Researcher: The target is the PucR C-terminal helix-turn-helix domain-containing protein from endosymbiont 'TC1' of Trimyema compressum.

Target sequence: MEMKAIIRFSELGFFKLVKIGLDNSVEINRELFNYYIRYLKSLKEYNNEETFDVLVETLEKLIANNFNYSETAENLFIHGNTARYRVALVEKFCKINFKNSEDQFNMMIALKLLPLFKKVESLT

Starting minibinder: DEREQMLRLVREVREEVEEFLENGGDEDEKKFILFNLVVYLEYAEAQGDDEMIRIIDRLIRIIR

Predicted starting complex, target first:
């Protein structure tokens, strides 16, 4: 069977990220937890829960549309300027720039971990 | 195998729970310990490992 040697992050399942944490110890889980601290905690701290959820939804759609703002705005039923404004807020609060592919990649990891972090928050 | 590795990881985090309860720590340290427990719980649930689920749920109740 032909192996797809490159799996895109949009194709990574939640369970595969959990398995990576299991295979690599508490130290690797610290690095995964640092994605929340670095990319999502600041966004959560500067915004109320409703605004945080809107920004996260916008980011998820942006990533799913390969950072195409017009398609993202259409999928969210908002104007393109609104989508760009929301992403600019994320870039400001997280001190990142999505023209940088490393920042795109790291935010994708953080968002894949978000269900785990939401569960942790629900327990405290 | 994977279950033995899982048991090792759960014992390691149990020690972290015990140390946190004995010595204290801040909220971020507590959240990190809970993050490990949630990761391990998701895996145990996917495997249908009821014994492991019970062990991890007890640790969560103790530290939360």
């Amino acid at each position: 069977m032909e192996m797809k040697a490159i799996i895109r992050f949009s194709e990574l399942g939640f369970f595969k990220l959990v398995k990576i944490g299991l295979d690599n110890s508490v130290e690797i889980n610290r690095e995964l937890f640092n994605y929340y601290i670095r990319y999502l905690k600041s966004l959560k701290e500067y915004n109320n829960e409703e605004t945080f959820d809107v920004l996260v939804e916008t980011l998820e759609k942006l990533i799913a549309n390969n950072f195409n703002y017009s398609e993202t705005a259409e999928n969210l039923f908002i104007h393109g300027n609104t989508a760009r404004y929301r992403v600019a807020l994320v870039e400001k609060f997280c001190k990142i720039n999505f023209k940088n592919s490393e920042d795109q990649f790291n935010m994708m990891i953080a968002l894949k971990l978000l269900p785990l972090f939401k569960k942790v928050e629900s327990l405290t | 195998d994977e279950r033995e590795q899982m048991l090792r990881l759960v014992r390691e985090v149990r020690e972290e729970v015990e140390e946190f309860l004995e010595n204290g720590g801040d909220e971020d340290e507590k959240k990190f310990i809970l993050f490990n427990l949630v990761v391990y719980l998701e895996y145990a649930e996917a495997q249908g490992d009821d014994e492991m689920i019970r062990i991890i749920d007890r640790l969560i109740r103790i530290i939360r």

Modeller: Every structure and binding effect discussed here is predicted by computation, not measured.

Researcher: The first mutant makes F32Y and E42D in binder helix 2. F32 lies against target V26, N29, R30 and F33, while E42 touches target L116 and pairs with K119. What happens?

Modeller: Predicted affinity falls. Y32 keeps only R30 and F33, and the shorter D42 turns to target R8, F9 and S10. Binder L34 also loses target V120, so reduced nonpolar contact may outweigh the new polar bonds.

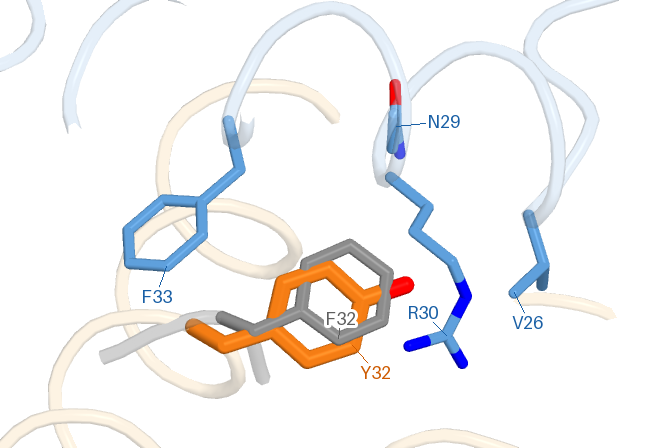
F32Y beside target V26, N29, R30 and F33, with the old side chain gray, the new orange and target residues blue. Here and below, any dashes link polar atoms that lie close in one sampled model; the text counts only contacts that most of the models share.

Researcher: What about E42D with L34N? In helix 2, L34 rests on target V120 and L123.

Modeller: The modelled interaction gets weaker. N34 meets target T124 instead, D42 touches R8, and binder K31 loses its salt bridge to target E121. A small amide probably covers the valine and leucine poorly, though E42D may share the blame.

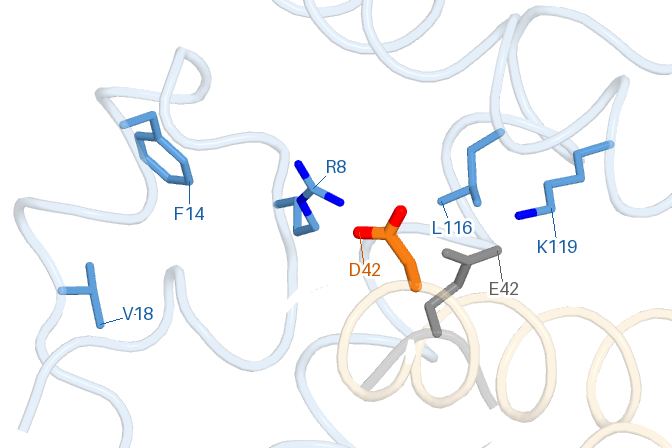
E42D near target R8, L116 and K119.

Researcher: And V38A with I60L? V38, in helix 2, contacts target K119 and V120; I60, in helix 3, contacts target L123.

Modeller: Predicted affinity decreases sharply. No reliable bound arrangement emerges, so new contacts are unknown. Alanine may leave a gap, or leucine may fit differently from isoleucine.

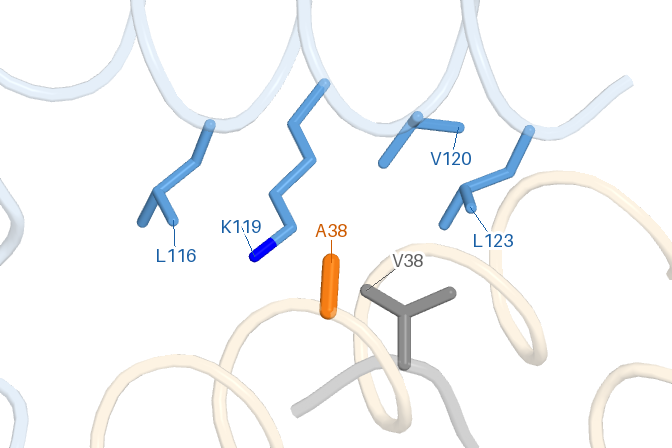
V38A near target L116, K119, V120 and L123.

Researcher: Next are K31L, L34Q and V39R, all in helix 2. Besides pairing with target E121, K31 lies along F33 and V120. V39 grazes target N29 and L116.

Modeller: This mutant is predicted to be deleterious. L31 touches target F33 and K41, Q34 shifts to T124, and R39 hydrogen-bonds to N29. Losing both the salt bridge and leucine's nonpolar contacts plausibly costs more than that bond returns.

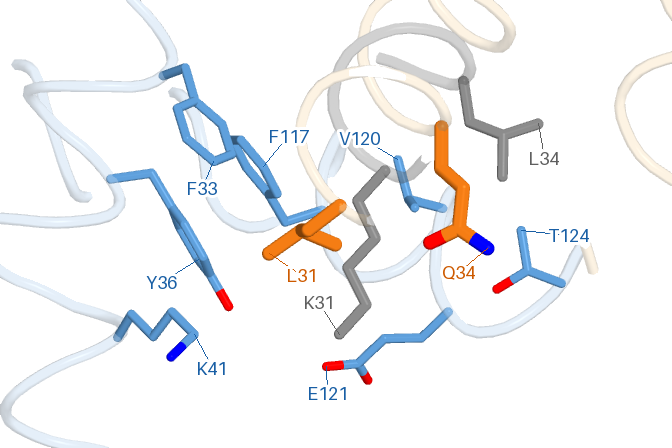
K31L and L34Q near target F33, V120, E121 and T124.

Researcher: How about E2Q and E16I in helix 1, with E27D in helix 2? E2 has no stable contact, E16 brushes target V26, and E27 brushes target T124.

Modeller: Predicted affinity is essentially unchanged. I16 settles against V26, while Q2 and D27 make no lasting contact. These positions seem peripheral.

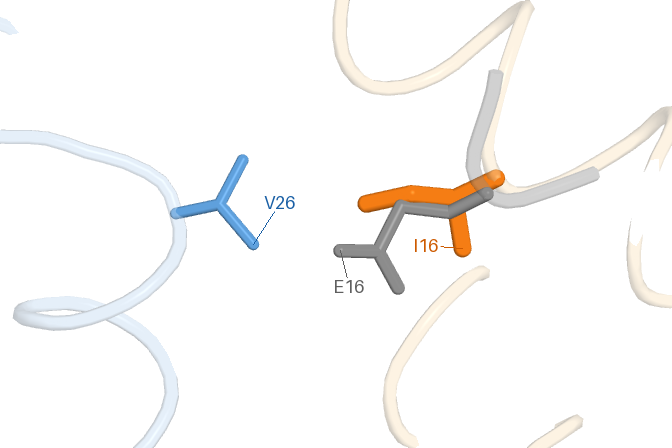
E16I beside target V26.

Researcher: What do L9N and D26S do? L9, in helix 1, touches target S25; binder D26 sits in a loop without a steady partner.

Modeller: Predicted affinity rises, and both changes enter the baseline. N9 hydrogen-bonds to the backbone of target D23 and N24, while binder N36 gains target V26 and binder Y40 gains N24. An amide probably suits this loop's exposed backbone better than leucine. S26 makes no steady contact but could contribute indirectly.

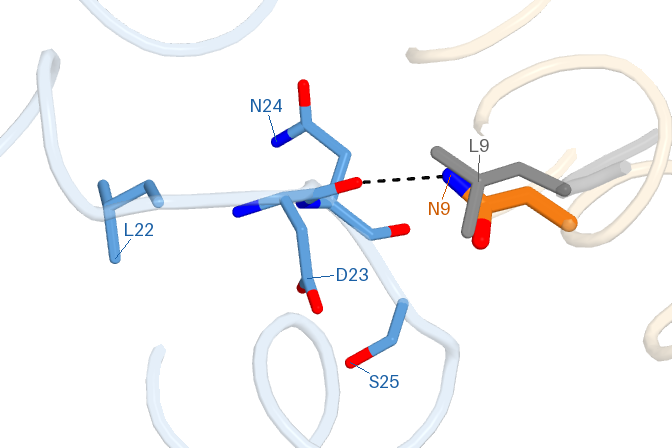
L9N beside target L22, D23, N24 and S25.

Researcher: On that baseline, what of M6F and E27K? M6, in helix 1, only skims target N24, as E27 does T124.

Modeller: The modelled interface deteriorates. Neither new residue holds a target contact, and binder Q5 loses target D23. These small differences don't clearly explain the decline.

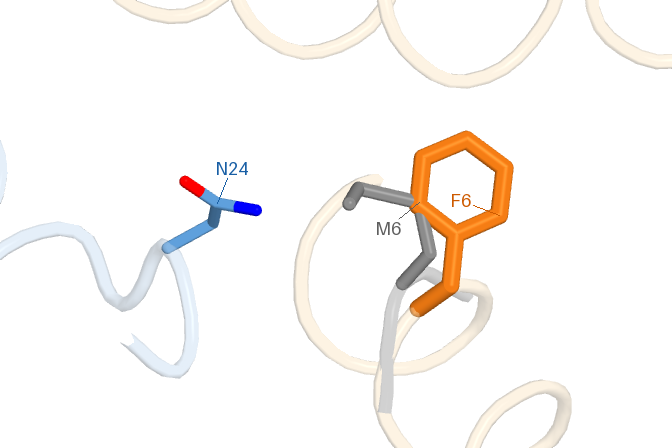
M6F near target N24.

Researcher: Then K30R, E42A and Q47L, in helix 2? K30 is marginally in touch with target T124, and E42 now with K4 and L116. Q47 has no regular partner.

Modeller: Predicted affinity decreases. R30 still grazes T124, while A42 and L47 engage nothing consistently. Contacts appear elsewhere, including a salt bridge from binder E2 to target K19, so the cause is unclear.

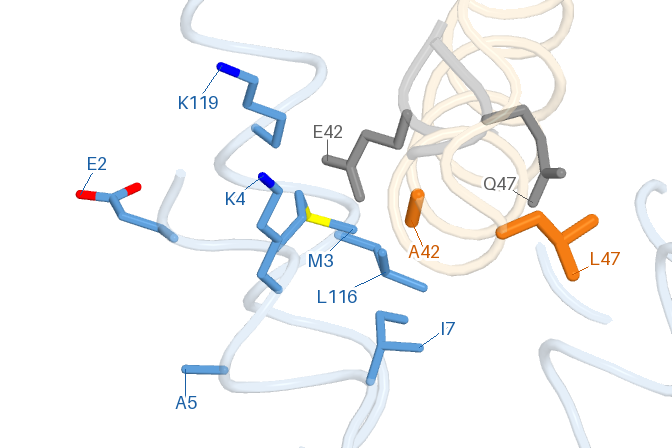
E42A and Q47L, with target K4, L116 and K119.

Researcher: What about K31N with F35L? K31 still pairs with target E121. F35, in helix 2, nestles among target N29, L32, F33, L116, F117 and V120.

Modeller: The modelled interaction gets much weaker. N31 retains only F33, L35 no longer reaches L32, and binder N9 loses its backbone bonds. Leucine probably underfills this hydrophobic pocket, but the lost salt bridge could matter too.

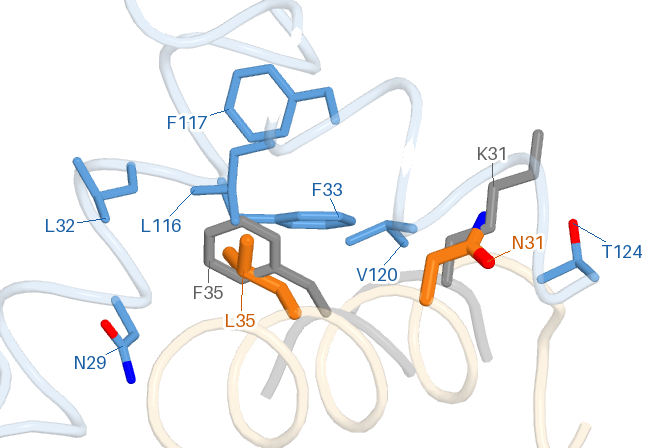
F35L and K31N near target L32, F33, F117 and V120.

Researcher: Now D1S at the binder's N-terminus, with V39I and Y43Q in helix 2. V39 contacts target N24; D1 and Y43 have no stable partners.

Modeller: The combination is predicted to be beneficial and becomes the baseline. I39 spans target N24 and L116, Q43 hydrogen-bonds to N24, and binder V38 gains L116. S1 stays unengaged. Slightly more bulk and a polar partner for N24 may both help, though their effects can't be separated.

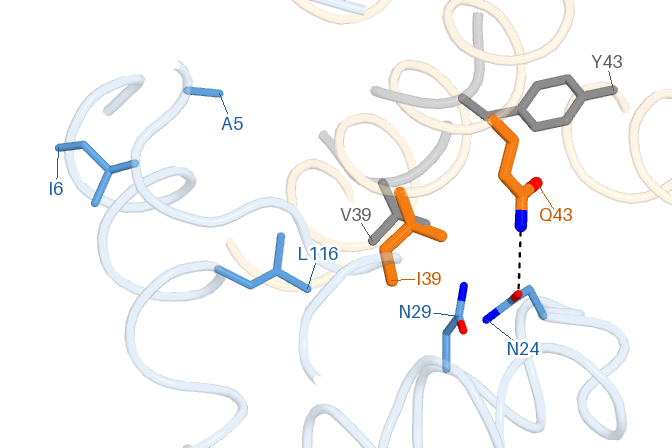
V39I and Y43Q near target N24, N29 and L116.

Researcher: And Q5R with E42K? Q5, in helix 1, leans on target D23, and E42 now hydrogen-bonds to the backbone of target F9.

Modeller: Predicted affinity holds about level. R5 keeps D23, and K42 lies against target L116, which binder V38 and I39 lose. The exchanges may cancel out.

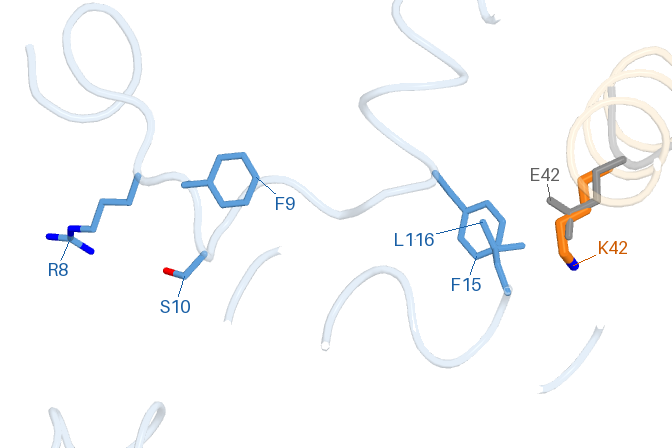
E42K near target R8, F9 and L116.

Researcher: What about V38W and R64V? V38 sits against target L116 and K119. The binder's terminal R64 touches target L123 and hydrogen-bonds to its backbone.

Modeller: Predicted affinity falls steeply. W38 keeps only K119, and V64 touches L123 without the bond. Distant contacts shift too, with binder F32 losing target V26, so tryptophan's bulk may be displacing the helix.

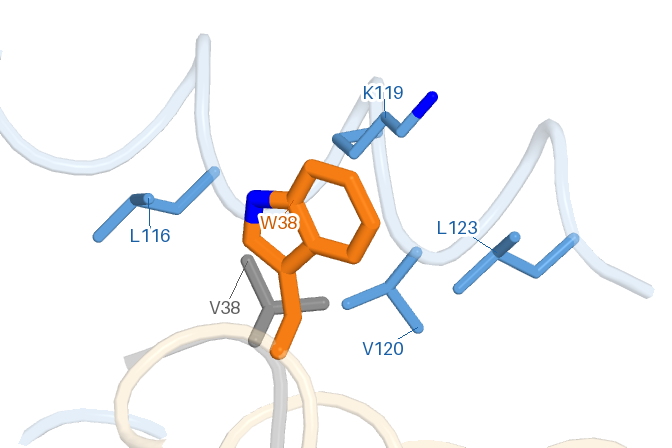
V38W among target L116, K119, V120 and L123.

Researcher: How do D28P and E42I fare? D28, early in helix 2, contacts target I37 and forms a salt bridge with K41. E42 has its bond to F9.

Modeller: The pair is predicted to be deleterious. P28 merely brushes target F33, and I42 hardly reaches L116. Neither side chain can replace the polar interaction it removes, which likely explains the loss.

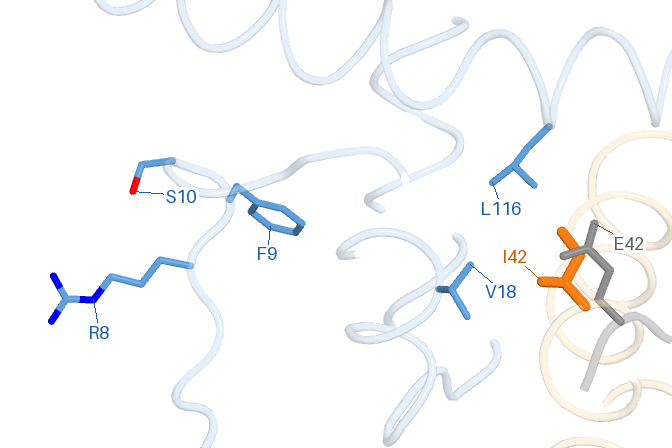
E42I near target R8, F9 and L116.

Researcher: Next, N9T and E45D. N9 bonds to the backbone of target D23 and N24; E45, in helix 2, pairs with target R8.

Modeller: The modelled interaction gets weaker. T9 only grazes target N24 and V26, and D45 loses R8. Both replacements are still polar but probably too short to reach those partners.

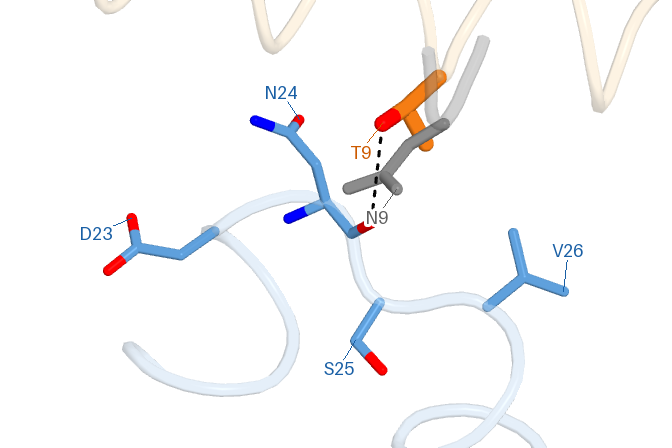
N9T beside target D23, N24, S25 and V26.

Researcher: What if Q5R comes with E42R, replacing the residues that meet target D23 and F9?

Modeller: That is predicted to be neutral. R5 stays on D23, and R42 rests against target L116. Together with the lysine result, this suggests length matters more than charge at binder position 42.

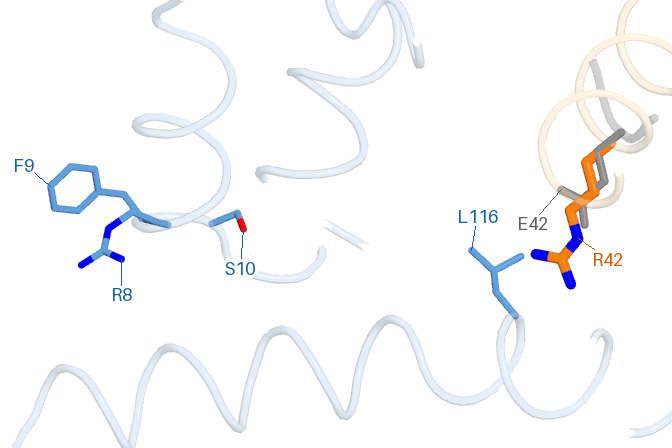
E42R near target R8, F9 and L116.

Researcher: And V38I with Q43R? V38 touches target L116 and K119, and Q43 bonds to target N24.

Modeller: Predicted affinity barely moves. I38 contacts target K119, V120 and L123, while R43 keeps the N24 bond and reaches the backbone of target L22. Those gains may be offset by binder N9 losing its backbone bonds.

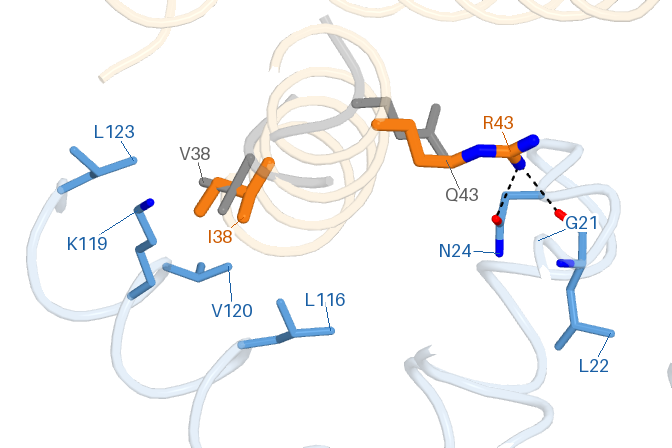
V38I and Q43R near target L22, N24, K119, V120 and L123.

Researcher: What of E16M and I39P? E16 has no dependable contact, while I39 lies between target N24 and L116.

Modeller: The modelled interface is about as good as before. M16 skims target V26 and R30, and P39 touches L22 and L116. Proline often strains a helix, but its compact nonpolar ring seems tolerated here.

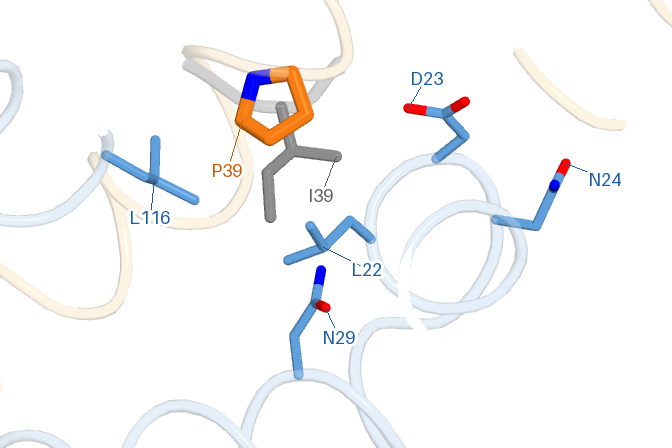
I39P near target L22, N24 and L116.

Researcher: Then V13M, Y40D and Q43N? V13, in helix 1, brushes target V26. Y40, in helix 2, lies on target N24 and hydrogen-bonds to its backbone and to N29. Q43 also bonds to N24.

Modeller: Predicted affinity decreases. M13 gains a firmer contact with V26, but D40 and N43 both disengage. The shorter side chains probably cannot sustain the network around N24.

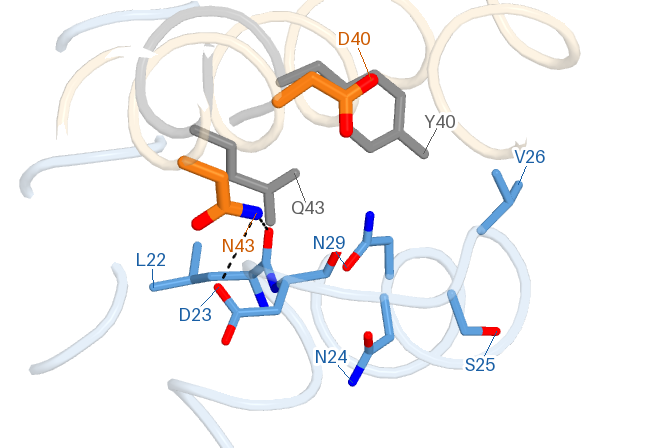
Y40D and Q43N near target N24 and N29.

Researcher: How about E16R, I39F and E42N? E16 is unengaged, I39 meets target N24 and L116, and E42 bonds to target F9.

Modeller: The modelled interface deteriorates. R16 touches target V26 but approaches the like-charged R30. F39 trades L116 for N29, N42 scarcely touches L116, and binder Q43 loses its N24 bond. Repulsion, crowding and reduced reach could each contribute.

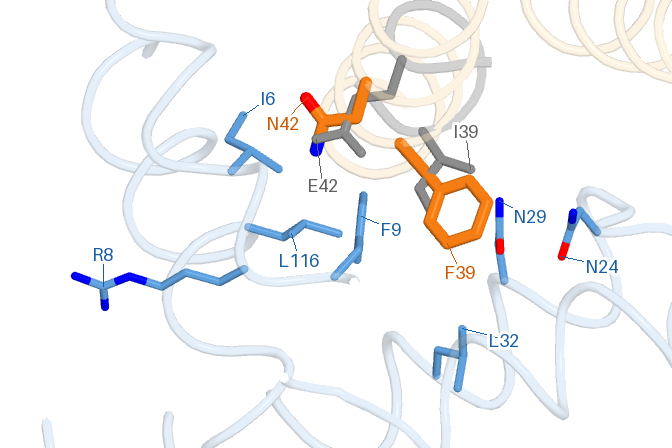
I39F and E42N near target F9, N24, N29 and L116.

Researcher: Which design is best overall?

Modeller: The one carrying D1S, L9N, D26S, V39I and Y43Q. Its predicted affinity is far above the starting design's, and its interface is modelled confidently.

Final sequence: SEREQMLRNVREVREEVEEFLENGGSEDEKKFILFNLVIYLEQAEAQGDDEMIRIIDRLIRIIR

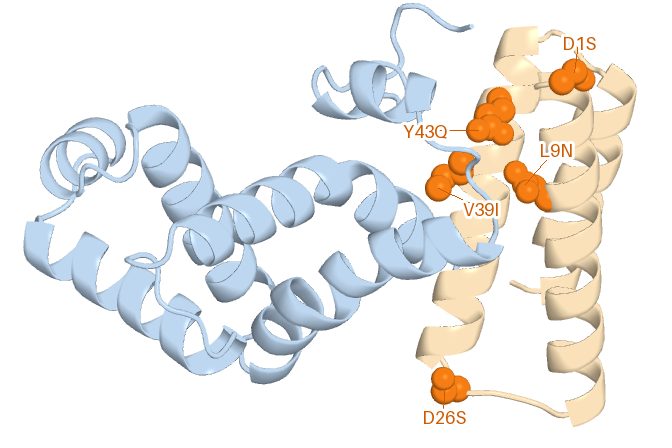
The final complex, target pale blue and binder pale orange, with side chains that differ from the start as orange spheres.

Researcher: What does this target want from a binder?

Modeller: The changes came in groups, so single-position preferences are inferences. The predictions favor a hydrophobic core on helix 2: F35 in the pocket around target L32, F33 and F117, F32 against target V26 and F33, and L34, joined by helix 3's I60, on target L123. Binder position 38 suits valine or isoleucine, and 39 a compact nonpolar residue.

Around that core, they favor hydrogen-bonding side chains at the target's N24 loop: binder N9, Y40, and glutamine or arginine at 43. Binder D28, K31 and E45 supply opposite charges for target K41, E121 and R8, and binder R64 bonds to L123's backbone. Position 42 accepts a long side chain of either charge.

The predictions argue against polar residues at binder position 34, shrinking 35, alanine or tryptophan at 38, bulky residues at 39, and shortening or removing the side chains that make those hydrogen bonds and salt bridges.